# Antibody variants against archaeal ribosomal protein L24

The target is the 50S ribosomal protein L24 from Archaea.

Target sequence: MRRRKDGRGLPISPPSSSEEGWILKFGSPLSEDLRAKFKRRSVRPTVGDSVRIVRGEFRNIEGKVTKVLPKKGKVNVEGVTREKIKGGTAPAPIDASKVVVTAFNLEDKLRKRKLEGQ

Starting antibody Fv (VH and VL, each numbered sequentially): VH: EVQLVQSGAEVKKPGESLKISCKGSGYTFTKYIIGWVRQMPGKGLEWMGDIEPDDGETTYSEKFKVQVTISADKSISTAYLQWSSLKASDTAMYYCARIDDSNPDDPSYAMDYWGQGTLVTVSS VL: DIVMTQTPLSLSVTPGQPASISCRSSQSLQNSYGNTYLHWYLQKPGQSPQLLIYKVSNRASGVPDRFSGSGSGTDFTLKISRVEAEDVGVYYCSQTFGAPDTFGQGTKVEIK

The two are predicted to dock like this:
Amino acid sequence: MRRRKDGRGLPISPPSSSEEGWILKFGSPLSEDLRAKFKRRSVRPTVGDSVRIVRGEFRNIEGKVTKVLPKKGKVNVEGVTREKIKGGTAPAPIDASKVVVTAFNLEDKLRKRKLEGQ
Amino acid sequence: EVQLVQSGAEVKKPGESLKISCKGSGYTFTKYIIGWVRQMPGKGLEWMGDIEPDDGETTYSEKFKVQVTISADKSISTAYLQWSSLKASDTAMYYCARIDDSNPDDPSYAMDYWGQGTLVTVSS
Amino acid sequence: DIVMTQTPLSLSVTPGQPASISCRSSQSLQNSYGNTYLHWYLQKPGQSPQLLIYKVSNRASGVPDRFSGSGSGTDFTLKISRVEAEDVGVYYCSQTFGAPDTFGQGTKVEIK
């Protein structure tokens, strides 16, 4: 049993557990180059990944992920903020499905091994 | 075939409300963004804003942000452009267009298919 | 906002002759990975606009190969190698690099 969001092309496999289903729904598509190199269509974004926002108010903005909000399915991206009522700015979280990962942060050796198929 | 069919021409008075429509067919409606473009008589093209029909997320040009509302009903594959109170300066041709975001890693945002246009005339 | 400036604003061309339209953006339309978000449209008399060229140089479906696009950064050109009577209309460049999307002023192409 499988659910797929329209227009994104991400395969979402049928969940066998709530944790597995949650992980599959929290993902960002990969750039064409990364898909070819790593043989994946999507990834869970991590802090330090380079991304491009592809939809919404902030589309075409590029930056690094500064925070991951897994329960909300969102990320904060460098320089992506909104003005607050009391002055100053706050991060504007972006749905993970609306950013494309263009470069991985590979400082975490376990993540590096997993992405490279080791 | 991909088609965008818009509602017919409208003749209105200042202060009246209006909702014009754009129905998509020949493709999966929720897979693409729908944008709205204004062309004032004898003038060029102006992007007004767009909508992702799947989740209803909108993006507006600052110029139009308080003047119009963009919406969609994905169950009938239709996008809408709406005014609560028309002004004579709203007299223009209004196009809807499909925005190509089908490539998730590098969407072009080009407007690959256009509706036939809806002429809105607002006169006292 | 990214300003798009077209030159010339009007062009009168003898059939069979080449035509060239310039489009200049107020900032680079190229992202850090080399993609450039510049498009060309034609609006024939009495018709809706139609996509001619997307991302600088890619012809849209059904567009004859006498139309070509080139350029980089902030300077772009649409060329028609041999203008035909069906090519009359107003040509617009457009950028989708940064919201709001913007169009050039248009270049009216006429036969003569």

Every structure here, and every verdict on how a substitution affects binding, comes from computation rather than measurement.

## 1. VH E52L

VH E52L is predicted to be neutral, so the starting design remains the reference. The CDR-H2 glutamate forms salt bridges with target R55 and K98, whereas leucine only rests against R55. The antibody also shifts on the target, which may offset the lost charge pairing.

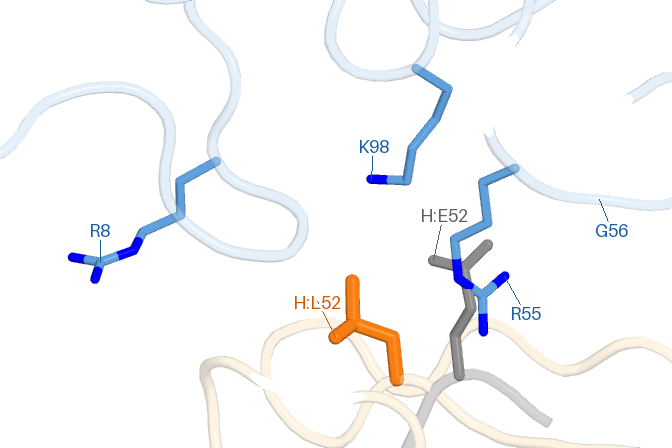
VH E52L near target R55, G56 and K98, with the old side chain in gray, the new one in orange and target residues in blue. Only one of the repeated predictions is pictured each time, with dashes for its possible hydrogen bonds; some don't hold up in repeat predictions, and the text doesn't count them.

## 2. VH D105V

VH D105V ranks far better and becomes the reference. In CDR-H3, aspartate pairs with target R35 and hydrogen-bonds to the backbone of target E32. Valine gives these up, keeping the main-chain bond to target R52. Elsewhere, VH Y109 moves its hydrogen bond from target V54 to G56, and VL N31 gains one to target N60.

The contacts do not readily explain so large a gain. One possibility is that stripping water from the aspartate costs more than its polar interactions repay.

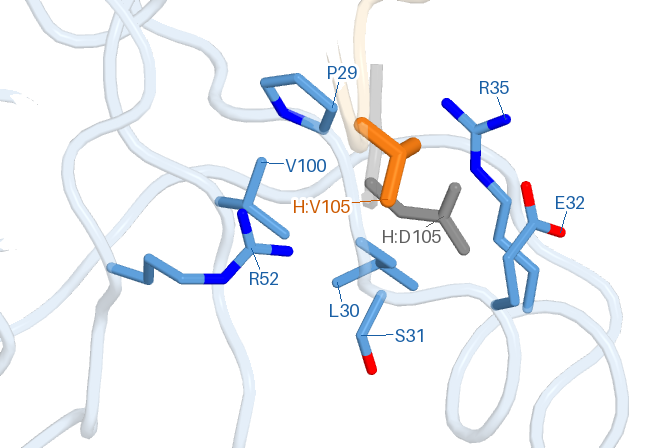
VH D105V among target P29, S31, E32, R35 and R52.

## 3. VL Y33E + G98R

VL Y33E + G98R is expected to be a stronger binder, and both substitutions are carried forward. In CDR-L1, a tyrosine that only grazes target R52 becomes a glutamate that forms a salt bridge with it. In CDR-L3, glycine has little contact, while arginine lies against target N60 and hydrogen-bonds to its backbone. Either change could account for the gain.

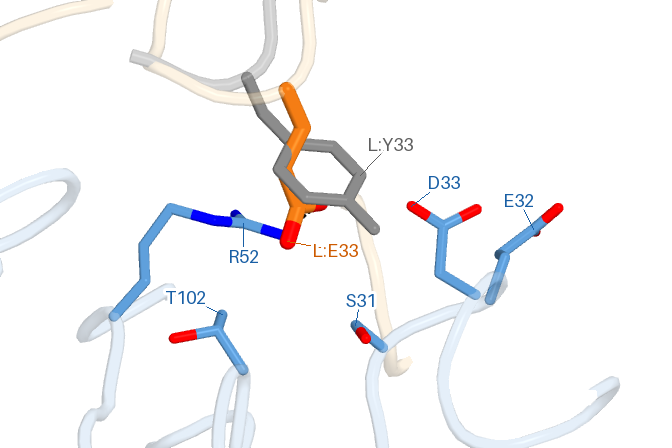
VL Y33E with target S31, E32, D33, R52 and T102.

## 4. VH Y109T

VH Y109T is predicted to destabilize the complex and is not kept. The CDR-H3 tyrosine lies against target R55 and R59 and hydrogen-bonds to the backbone of target G56. Threonine makes no lasting contact, probably because it is too short to reach this loop.

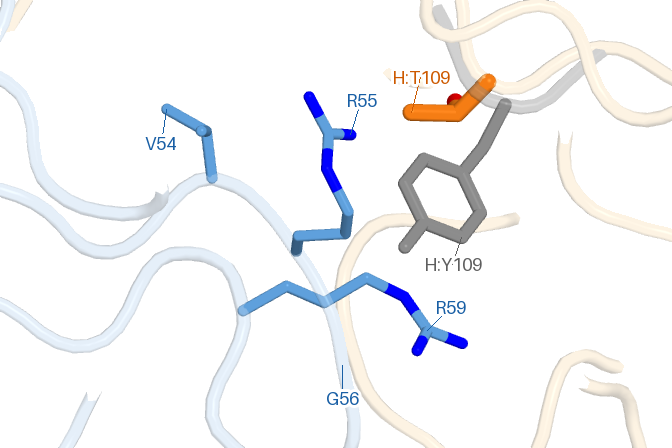
VH Y109T beside target V54, R55, G56 and R59.

## 5. VL A99V

With VL A99V the ranking hardly moves, and the reference stands. The CDR-L3 alanine touches target E57, and valine extends that contact to target R59. There seems to be room for extra hydrocarbon beside these charged residues, but little reward for it.

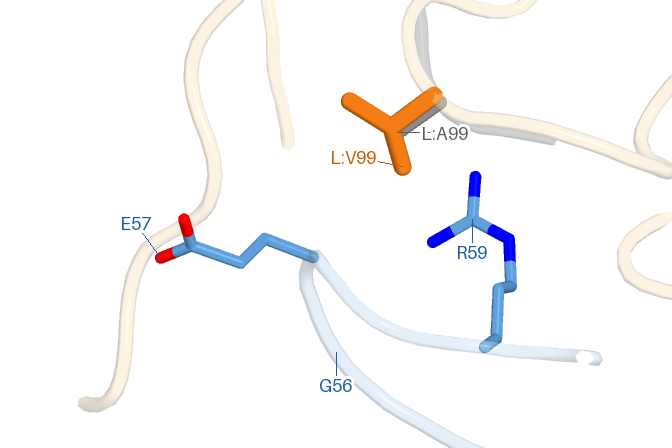
VL A99V beside target G56, E57 and R59.

## 6. VH E52R + Y109W

VH E52R + Y109W is computed to be unfavorable and is set aside. Arginine removes the glutamate's salt bridge to target K98 and puts a positive charge beside target R55. VH D55 and VH D101 also lose their salt bridges to those residues.

Tryptophan stays engaged, contacting target V54, R59 and N60 and bonding to the backbone of V54 in place of G56. The charge reversal is a plausible cause, though the two substitutions are not separated.

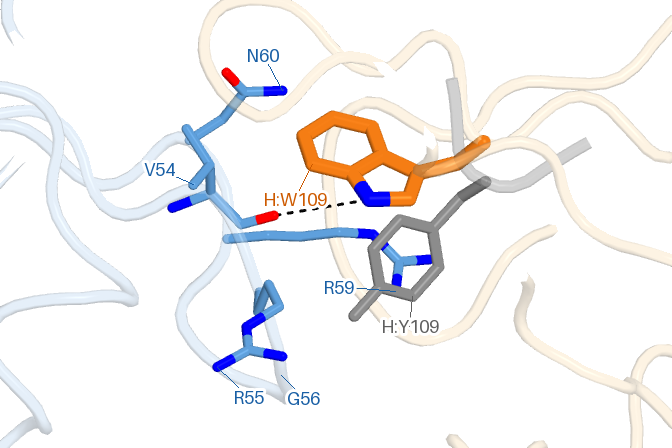
VH Y109W with target V54, R55, G56, R59 and N60.

## 7. VL F97H + R98K

VL F97H + R98K ranks far worse, leaving the reference in place. Histidine keeps the main-chain hydrogen bond to target N60 but lacks the phenylalanine's close fit against it. Lysine retains the arginine's charge without its hold on N60, and VL Y37 also comes away from that residue. A general loosening around N60 may explain the drop.

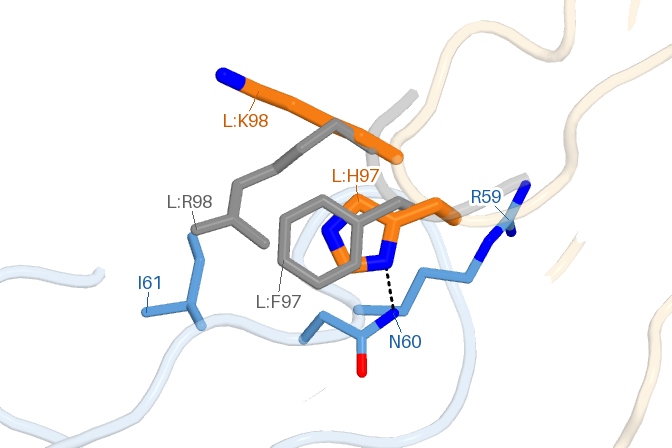
VL F97H + R98K facing target R59, N60 and I61.

## 8. VL F97Y + R98S

VL F97Y + R98S is predicted to be neutral and is not adopted. Tyrosine preserves both the packing and the main-chain bond at target N60. Serine loses the arginine's contacts and merely brushes target R59. Read alongside the previous mutant, this suggests that a six-membered aromatic ring at VL 97 matters more than arginine at VL 98.

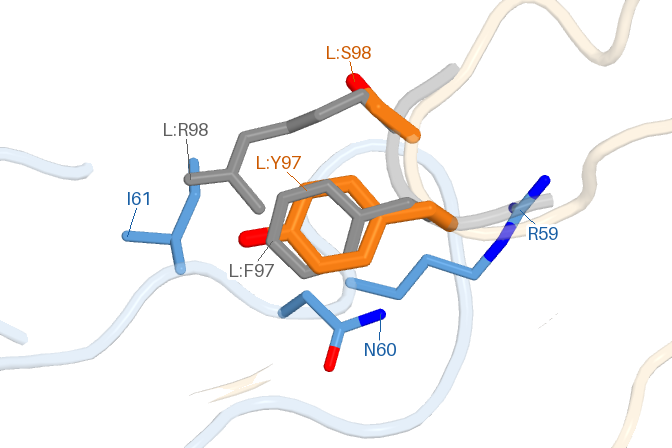
VL F97Y + R98S facing target R59, N60 and I61.

## 9. VH V105D + VL R98G

A much weaker binder is expected from VH V105D + VL R98G, so neither reversion is kept. Aspartate regains its salt bridge to target R35 at the expense of valine's packing against target S31, and glycine lets go of target N60. The result agrees with the preference for valine in mutant 2, although glycine may add to the loss.

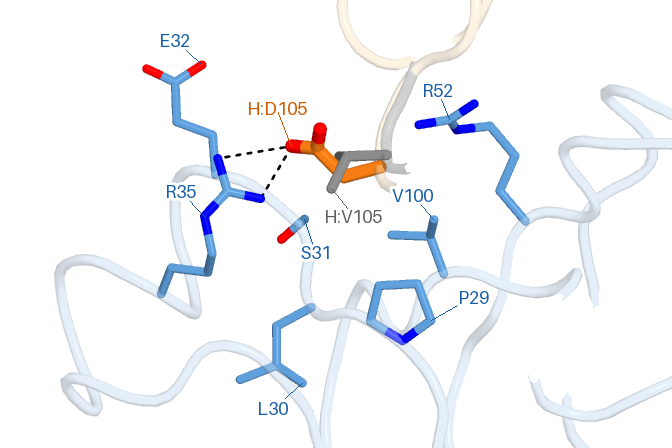
VH V105D among target P29, S31, E32, R35 and R52.

## 10. VH D101E + VL E33Y

VH D101E + VL E33Y is predicted to be strongly deleterious and is discarded. The longer acid in CDR-H3 keeps the salt bridge to target R55 but loses the main-chain bond to it, and VH Y109 slips off target R55 and G56.

At VL 33, tyrosine trades the salt bridge with target R52 for packing against R52, E62 and T102 and a hydrogen bond to T102. The lost charge pair, the disturbed CDR-H3 or both could outweigh that broader contact.

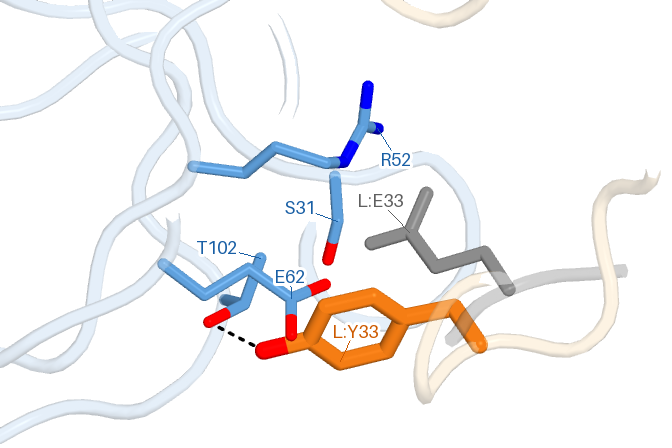
VL E33Y with target S31, R52, E62 and T102.

## 11. VH T59Q + VL R98N

VH T59Q + VL R98N ranks worse, and the reference holds. In CDR-H2, threonine sits against target E57, while glutamine contacts target G56 instead. Asparagine exchanges the arginine's contacts with target N60 for a bond to the backbone of target R59. Since mutant 8 tolerates losing the arginine, suspicion falls on the glutamine, but asparagine could carry its own cost.

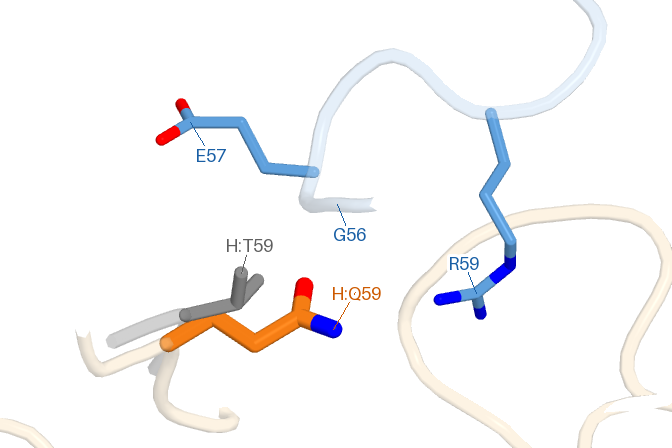
VH T59Q near target G56, E57 and R59.

## 12. VL R98T

VL R98T ranks level with the reference, which is retained. Threonine gives up the hydrogen bond and packing at target N60 and only skims target R59. This single substitution shows that the arginine's contacts are dispensable in the model. It also hints that VL Y33E drives the gain in mutant 3, unless simply replacing glycine helps.

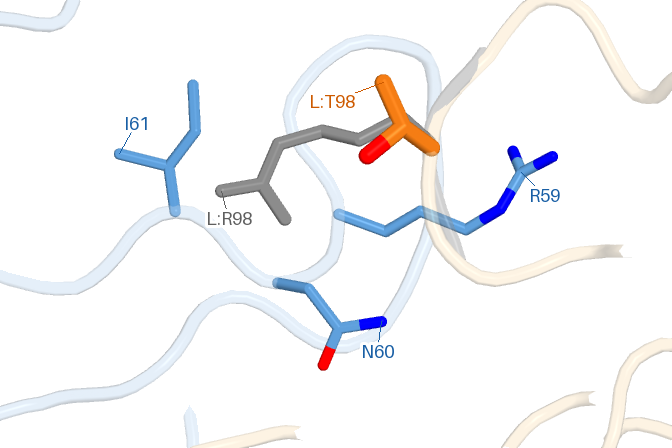
VL R98T near target R59, N60 and I61.

## 13. VL S32G + D101L

The pair VL S32G + D101L is computed to be unfavorable and is dropped. Glycine lacks the CDR-L1 serine's hydroxyl but still bonds to target E62 through its main chain. Leucine in CDR-L3 abandons the salt bridge to target R59, which pairs with VH D50 instead. VH D101 and VH Y109 also lose contacts around target R55 and G56, so the cost may be partly indirect.

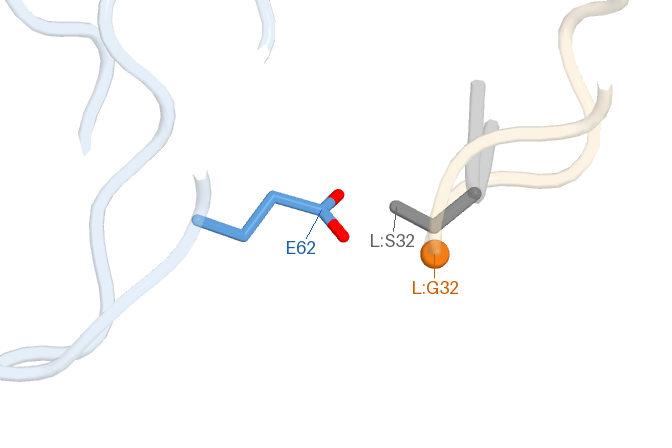
VL S32G beside target E62.

## 14. VH I33T + D106N

VH I33T + D106N is predicted to stabilize the complex and becomes the reference. In CDR-H1, isoleucine has no consistent contact, and threonine just reaches target R55. In CDR-H3, asparagine hydrogen-bonds to target R52, which the aspartate scarcely meets.

Nearby, the VH K31 backbone bonds to target R55 and VH D50 pairs with target R59, while VH Y109 releases target R55 and G56. The benefit may come from the asparagine's bond or from this wider rearrangement.

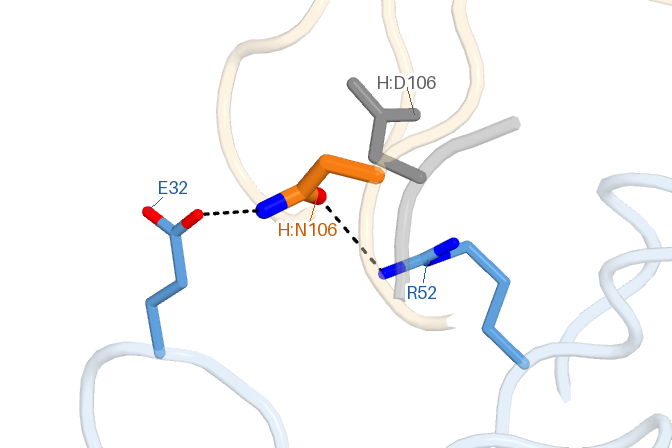
VH D106N near target E32 and R52.

## 15. VL D101Q

No appreciable change is predicted for VL D101Q, so aspartate stays. Glutamine loses the salt bridge to target R59 and keeps only a glancing contact. VH D50 also pairs with R59 in this reference, which may make the VL acid redundant.

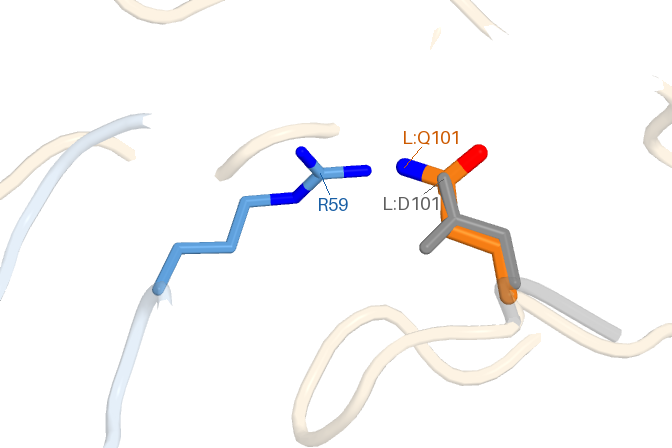
VL D101Q beside target R59.

## The best design and what the target wants

Mutant 14 is the best overall, ranking far better than the start with a confidently predicted interface. It carries VH I33T + D105V + D106N and VL Y33E + G98R.

Final sequence: VH: EVQLVQSGAEVKKPGESLKISCKGSGYTFTKYTIGWVRQMPGKGLEWMGDIEPDDGETTYSEKFKVQVTISADKSISTAYLQWSSLKASDTAMYYCARIDDSNPVNPSYAMDYWGQGTLVTVSS VL: DIVMTQTPLSLSVTPGQPASISCRSSQSLQNSEGNTYLHWYLQKPGQSPQLLIYKVSNRASGVPDRFSGSGSGTDFTLKISRVEAEDVGVYYCSQTFRAPDTFGQGTKVEIK

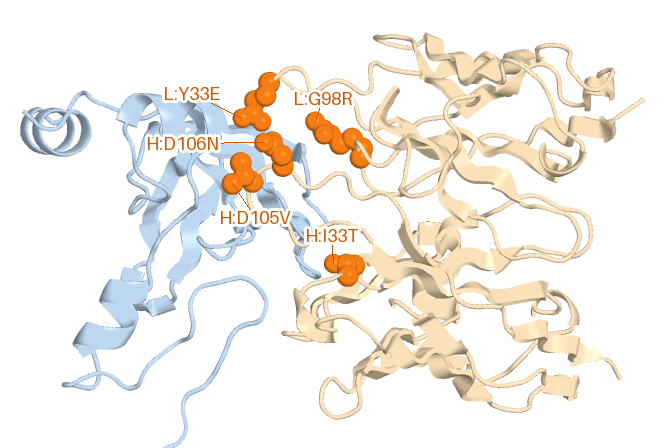
The whole final complex, with the target in pale blue, the antibody in pale orange and side chains that differ from the start as orange spheres.

The predictions favor acids facing much of the target's basic surface. VH E52, D55 and E57 surround target K98, VH E52 and D101 meet target R55, and VH D50 and VL D101 share target R59. Target R52 takes a salt bridge from VL E33 and a hydrogen bond from VH N106, each introduced as half of a favorable pair. Where acids share a partner, one can sometimes be spared, as at VH 52 or VL 101.

The clearest predicted preferences are for uncharged side chains: valine over aspartate at VH 105, beside target S31 and E32, and tyrosine over threonine at VH 109, against the target loop from V54 to R59. Paired substitutions also point to phenylalanine or tyrosine at VL 97, against target N60. VL 98 accepts arginine, threonine or serine, and VL 99 accepts alanine or valine.

The predictions argue against aspartate at VH 105 and a short side chain at VH 109. With less certainty, they also disfavor a positive charge at VH 52, histidine at VL 97 and tyrosine at VL 33.